Designing an antibody against PhnB

The target is the PhnB protein from Actinomycetes. Its binding site covers a patch of strands and the neighbouring helices and loops.

Target sequence: MGSHLNPYLGFTGDARQAMEFYRDVFGGELELGTVADFGSPDAPNAEAVMHARLDTTDGYTLMAWDVPAGFPHQPGNNVAVYLGGGDELRGHFERLAVGGTVTMPLDKQAWGDEAGSLVDRFGVNWMVNIPAERP

Starting antibody Fv: VH: EVTLKESGPALVKPTQTLTLTCTFSGFSPDQKVLKFGWIRQPPGKALEWLANISSTDRKDYNPSLKNRLTISKDTSKNQVVLTMTNMDPVDTATYYCARRVFGILTVWGQGTMVTVSS VL: DIQMTQSPSSLSASVGDRVTITCLASEDIDDDLAWYQQKPGKAPKLLIYAADSLLSGVPSRFSGSGSGTDYTLTISSLQPEDFATYYCQQTYDLPLTFGGGTKVEIK

A model of the two together, with the target as the first chain:
Amino acid sequence: MGSHLNPYLGFTGDARQAMEFYRDVFGGELELGTVADFGSPDAPNAEAVMHARLDTTDGYTLMAWDVPAGFPHQPGNNVAVYLGGGDELRGHFERLAVGGTVTMPLDKQAWGDEAGSLVDRFGVNWMVNIPAERP
Amino acid sequence: EVTLKESGPALVKPTQTLTLTCTFSGFSPDQKVLKFGWIRQPPGKALEWLANISSTDRKDYNPSLKNRLTISKDTSKNQVVLTMTNMDPVDTATYYCARRVFGILTVWGQGTMVTVSS
Amino acid sequence: DIQMTQSPSSLSASVGDRVTITCLASEDIDDDLAWYQQKPGKAPKLLIYAADSLLSGVPSRFSGSGSGTDYTLTISSLQPEDFATYYCQQTYDLPLTFGGGTKVEIK
């Protein structure tokens, strides 16, 4: 189809748990393949996720993997997964926050929108914006 | 490790309905993400895809057979079931179930031979 | 539907020969191609996924290549245990379709 852009999230062993959590938050279809699925069922990392894809009911796509040992990967906080949309995002924000840390409460901001941010229990940064309705 | 075993009748008469059961087991991850497919192979002929079932119960059927096929999944019994109506001698084949990962058939059952004859 | 045309339909070769099997898709399948090996009386077994990714445990004499519509399975030095029928399959779009198969016989 055309080019696309999706978050591709790296985890250090808990990609399955993270993606199952996001499926519970956003709904949709989750698919993942492990090291075991591709011919290495006896490897020490047999349960490691080689690739996961969640197609949410709202039309988002999230992807993830368990970062291999020795891969040059260093998690940081300078990127957030941004969700813009309607009232359903309030529920998403609350569910994403379970076990995590709200860094900016979801409230009306000076520019009129509701916006908030959090770090979820797996360390992923999220920002949510619900635009104000104009009179 | 996921293992798959097909079961069902070895002999079916023309016009009857075939029901095949695939029982899956093993060290697979969460069953809620497992996807499966059914494939058949007539004796000495090529493989033919029949149906898929996704983790969210989305079902896809081979268009040439779709009015004859029904696929379902019973996760409480670790089973995938294929039903094929109005069997004909041309449907004589070995029937396989398989684990699907991103469309790829990563683990196959041993297959079950179904003969359709009077 | 995406038609997969596999050639040759059969071949005979000697141990140590380089064997090449081709698979042509009726449209671009973006490397979404798998290769399976089937020995007589057995279920097919995955060898290669994503056109060129070798499944763990498959001997390195097997390789996949190609892009777009043209794909190739190569056995660099044929061994007696490689007697089998080989199938390609596109995983790009429904209905999933297989090539007609290539039977490899070893003299």

All structures and binding effects here are model predictions, not experimental findings. Antibody residues are marked heavy or light and numbered sequentially along each chain; unmarked residues are the target's. Each variant is built on the template, the best design so far.

1. What does heavy V33M/G103R do? Heavy V33 rests against L30 and L32, while heavy G103 grazes E31. By the model, the variant is far less likely to bind. No reliable complex emerges, so crowding by the larger side chains is only a guess.

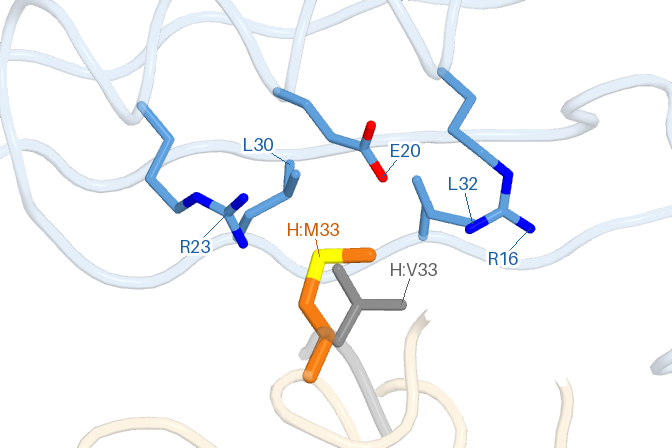
Heavy V33M near L30 and L32, with the old side chain gray, the new one orange and target residues blue. Here and below, any dashes link polar atoms that lie close in one sampled model; only those that persist from model to model count as bonds in the text.

2. How does heavy V33P/K35N/R100Y/F102G fare? Heavy V33 contacts L30 and L32, heavy K35 forms salt bridges with E29 and E31, and heavy R100 brushes E31. Heavy F102, in CDR-H3, lies against E31, L32 and H51. Predicted binding is far less likely. The antibody has no dependable placement; removing the phenylalanine ring is one plausible cause.

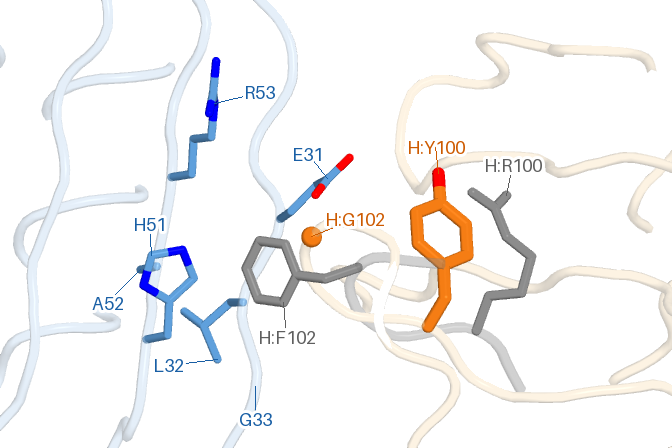
Heavy F102G/R100Y near E31, L32 and H51.

3. What follows from heavy V33L with light Y49I? The valine touches L30 and L32, and the framework tyrosine meets F38. The model finds binding less likely. The new contacts are uncertain, but F38 may miss its aromatic partner.

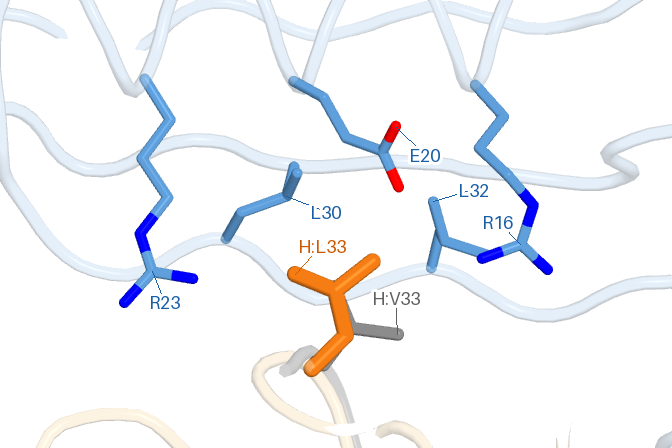
Heavy V33L near L30 and L32.

4. What about heavy K35N/T56S? Heavy K35, in CDR-H1, pairs with E29 and E31, and heavy T56, in CDR-H2, leans on E29. This variant is more likely to bind, by the model, and becomes the template. Heavy N35 hydrogen-bonds to E31 and heavy S56 to E29. Elsewhere, heavy R100 gains a salt bridge to E31, heavy D30 a backbone bond to R16, and light Y92 contact with M1. Short polar groups may fit this acidic strand better, though neither edit is tested alone.

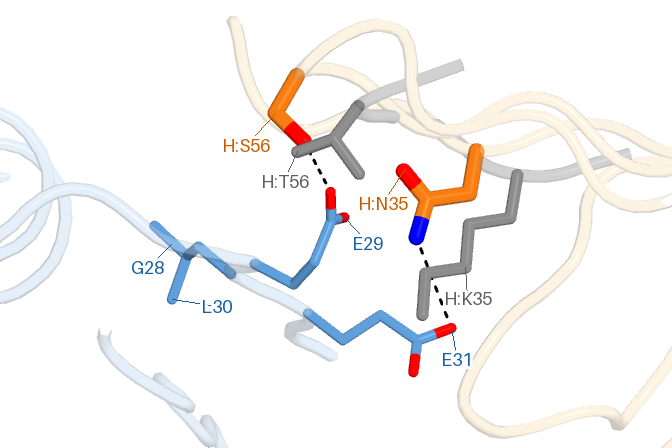
Heavy K35N/T56S near E29 and E31.

5. What happens with heavy S56L/F102N/T106N and light S56F? Heavy S56 bonds to E29, heavy F102 covers E31, L32, H51 and R53, and heavy T106 skims D37 and F38. Light S56 bonds to F38 and S40. Binding becomes far less likely in the model. No trustworthy structure results, though losing the heavy F102 ring and a hydroxyl beside E29 could both matter.

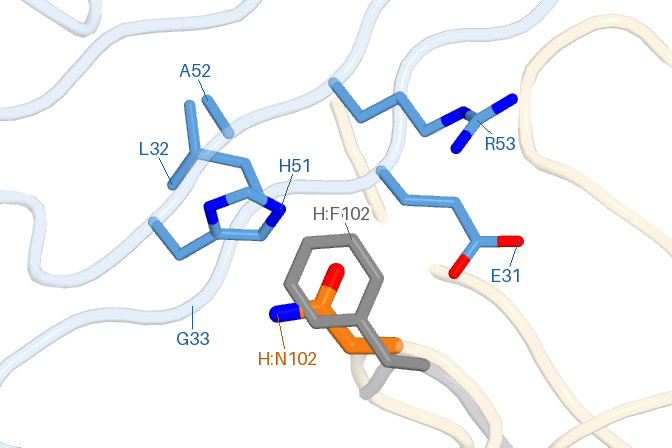
Heavy F102N near E31, H51 and R53.

6. How does heavy D30S/R99G/R100E with light Y92F compare? Heavy D30 bonds to R16, heavy R99 and R100 form salt bridges with D37 and E31 respectively, and light Y92 touches M1. The model rates it less likely to bind. Heavy S30 adds contact with E47 and light F92 keeps M1, but both salt bridges vanish. Losing the D37 pairing and placing a negative charge beside E31 probably outweigh the gains.

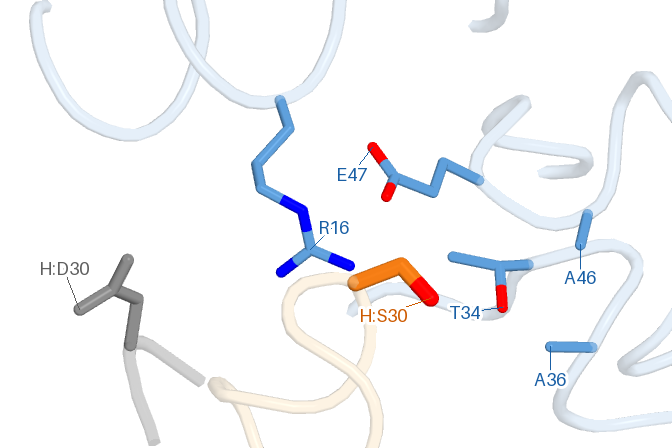
Heavy D30S near R16 and E47, with the old binder laid onto the new pose.

7. What comes of heavy K32D/V33T/T106N with light Y92E? Heavy K32 grazes R16, E20 and R23, while heavy V33 contacts E20 and L30 through L32. Heavy T106 skims D37 and F38, and light Y92 meets M1. The variant is about as likely to bind, by the model, so the template stays. Heavy D32 pairs with R23, heavy T33 keeps both leucines, and heavy N106 bonds to the D37 backbone. Lost contacts with M1, R16 and F38 may cancel these gains.

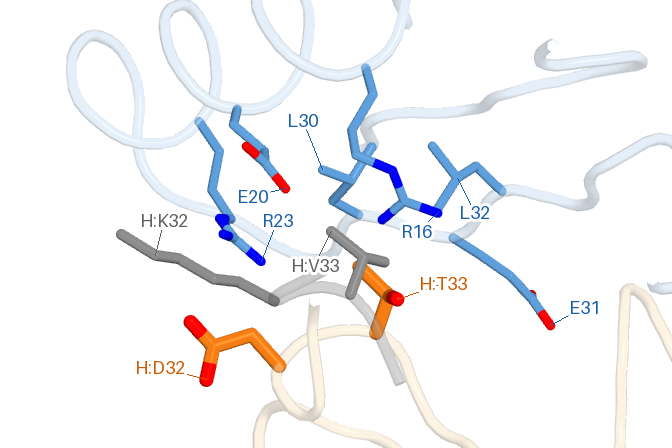
Heavy V33T/K32D near R23, L30 and L32.

8. What does heavy S55N/V101T do? Heavy S55 hydrogen-bonds to R23, and heavy V101 sits against D37 and F38. Binding is predicted to be less likely. Heavy N55 and T101 add bonds to the backbones of L30 and L32 respectively, while contacts with R16 and M1 disappear elsewhere. These trades do not clearly explain the result.

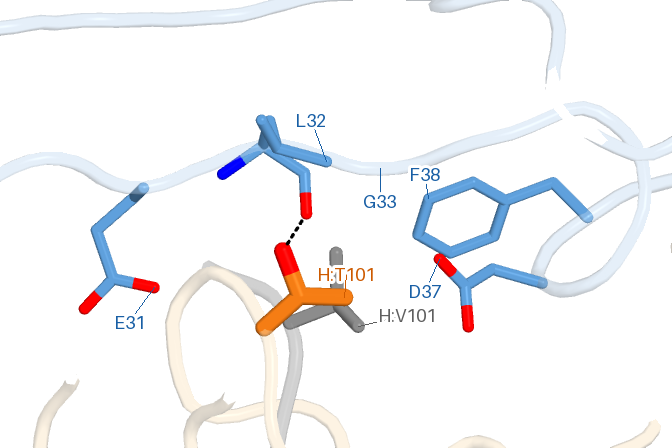
Heavy V101T near L32, D37 and F38.

9. How does heavy D30W/F102L fare? Heavy D30 bonds to R16 through its backbone, and heavy F102 spans E31, L32, H51 and R53. The model makes this variant far less likely to bind. Heavy W30 keeps its bond and reaches E47; heavy L102 retains E31 and H51 but loses L32 and R53. Leucine probably cannot cover the surface that a flat ring does.

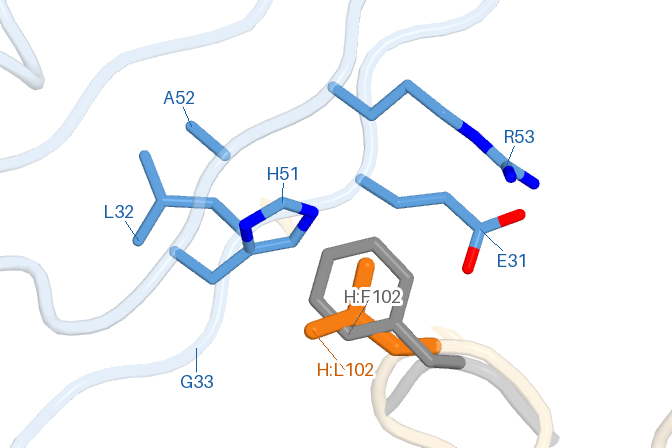
Heavy F102L near L32, H51 and R53.

10. What about heavy F102R with light Y49S? The phenylalanine lies across the strands around H51, and the tyrosine adjoins F38. By the model, binding is far less likely. The complex cannot be placed with confidence, plausibly because two aromatic contacts are removed together.

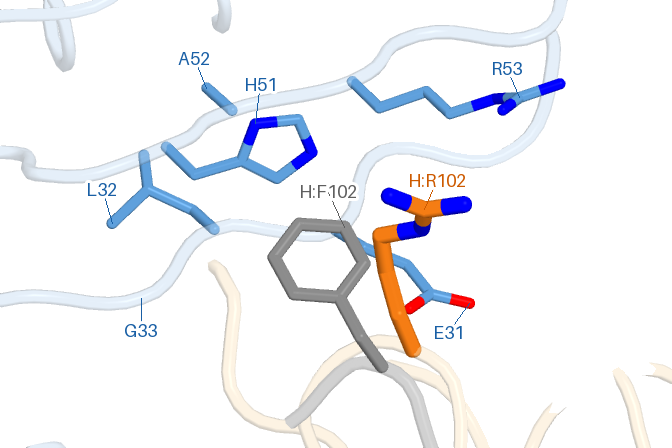
Heavy F102R near E31, H51 and R53.

11. What follows from heavy S28P/V33L? In CDR-H1, heavy S28 only brushes E47, while heavy V33 contacts E20 and L30 through L32. The model judges the variant more likely to bind, making it the template. Heavy P28 settles against E47 and heavy L33 keeps L30 and L32, although heavy D30 and R100 lose their bonds to R16 and E31. Proline may steady the loop. Leucine is evidently tolerated here, which casts suspicion on light Y49I in variant 3.

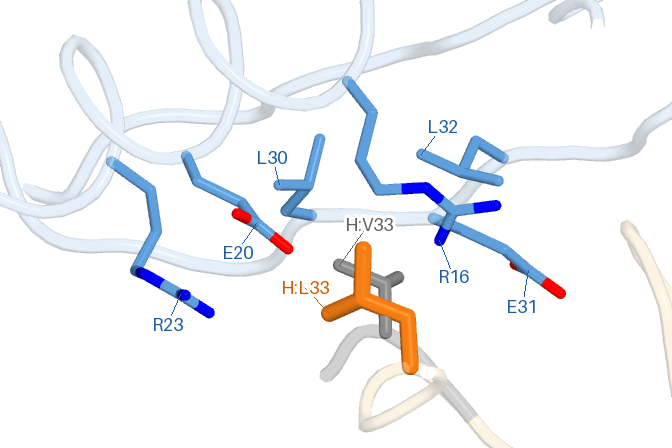
Heavy V33L near L30, E31 and L32.

12. What happens with heavy D30S/N35K? Heavy D30 now has no stable partner, and heavy N35 hydrogen-bonds to E31. Modelled binding is less likely. Heavy S30 just reaches R16 and E47, while heavy K35 touches E31 without a hydrogen bond or salt bridge. Together with variant 4, this suggests that fit matters more here than opposite charge.

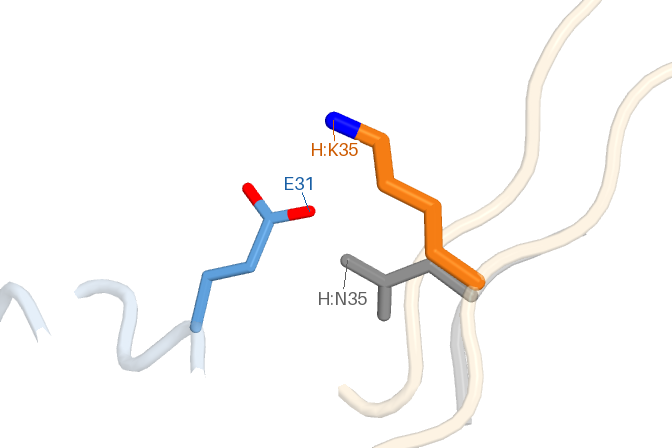
Heavy N35K near E31.

13. How does heavy D30S/L33V/R100V with light S56W compare? Heavy D30 lacks a partner, heavy L33 meets L30 and L32, and heavy R100 grazes E31. Light S56, in CDR-L2, touches G39 and shares a backbone bond with F38. This variant is predicted to be more likely to bind and becomes the template. Light W56 keeps that bond and spreads over G39, S40 and P41. Heavy S30 bonds to R16 and E47, heavy V33 adds E31, and heavy V100 remains peripheral. Broader loop coverage and the new bonds may both contribute.

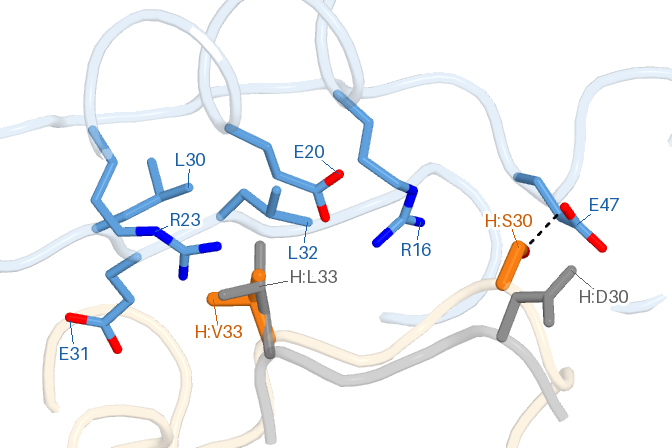
Heavy L33V/D30S near R16, L30, L32 and E47.

14. What comes of heavy S30G/F102I/T106P with light Y49H? Heavy S30 bonds to R16 and E47, and heavy F102 covers E31, L32 and H51 through R53. Heavy T106 and light Y49 flank F38. The model finds binding far less likely. Heavy P106 and light H49 keep F38, but heavy G30 loses both bonds, heavy I102 holds only E31 and R53, and light W56 loses its backbone bond. The missing ring is again a likely contributor.

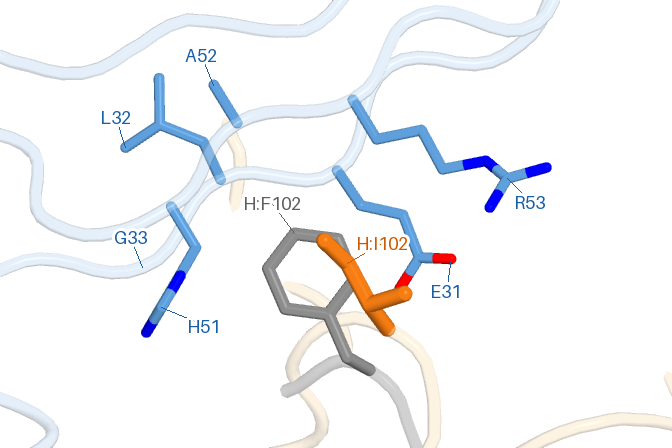
Heavy F102I near E31, H51 and R53.

15. What does heavy V101F with light Y49G/W56L/Y92F do? Heavy V101 meets D37 and F38, light Y49 touches F38, light W56 covers G39 through P41, and light Y92 contacts M1. It is far less likely to bind, by the model. Heavy F101 reaches L32, G33, F38 and H51, but the edited light positions keep little or no contact, and heavy I104 loses F38. Thinner packing around F38 and its adjoining loop probably outweighs the new contacts.

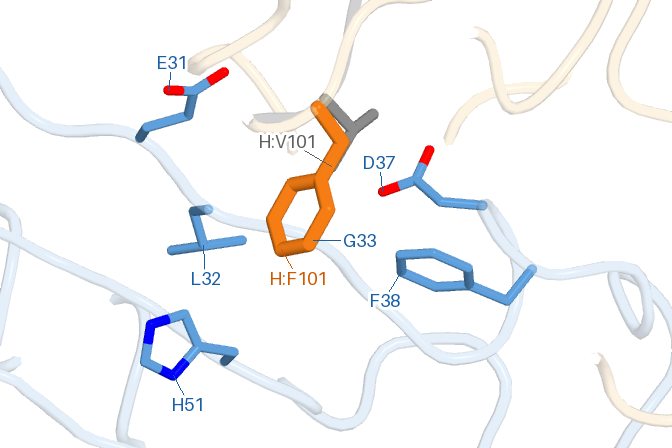
Heavy V101F near L32, F38 and H51.

The best design is variant 13, carrying heavy S28P/D30S/K35N/T56S/R100V and light S56W. By the model it is far more likely to bind than the start, with moderate confidence in its interface.

Final sequence: VH: EVTLKESGPALVKPTQTLTLTCTFSGFPPSQKVLNFGWIRQPPGKALEWLANISSSDRKDYNPSLKNRLTISKDTSKNQVVLTMTNMDPVDTATYYCARVVFGILTVWGQGTMVTVSS VL: DIQMTQSPSSLSASVGDRVTITCLASEDIDDDLAWYQQKPGKAPKLLIYAADSLLWGVPSRFSGSGSGTDYTLTISSLQPEDFATYYCQQTYDLPLTFGGGTKVEIK

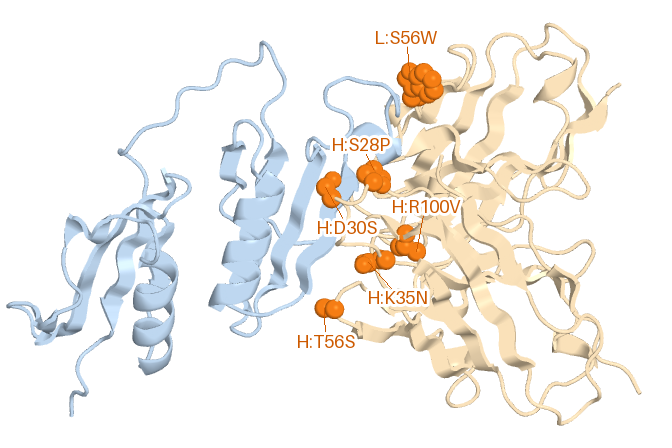
The final complex, with the target pale blue, the binder pale orange and side chains that differ from the start as orange spheres.

The predictions favor an aromatic ring at heavy 102, lying across E31, L32 and H51 through R53. Every variant replacing it fares far worse, although each also carries other edits. They also favor surrounding F38 with heavy V101, I104 and T106 and light Y49 and L55, with heavy R99 pairing with D37 and a broad light W56 over the adjoining loop.

Along the acidic strand, the preferred partners are short and polar: heavy N35 for E31, and heavy S54 and S56 for E29. Valine or leucine at heavy 33 suits L30 and L32, while heavy P28 and S30 meet E47. The predictions argue against combinations that remove light Y49 or heavy R99, restore lysine at heavy 35, or put an acid at heavy 100 beside E31.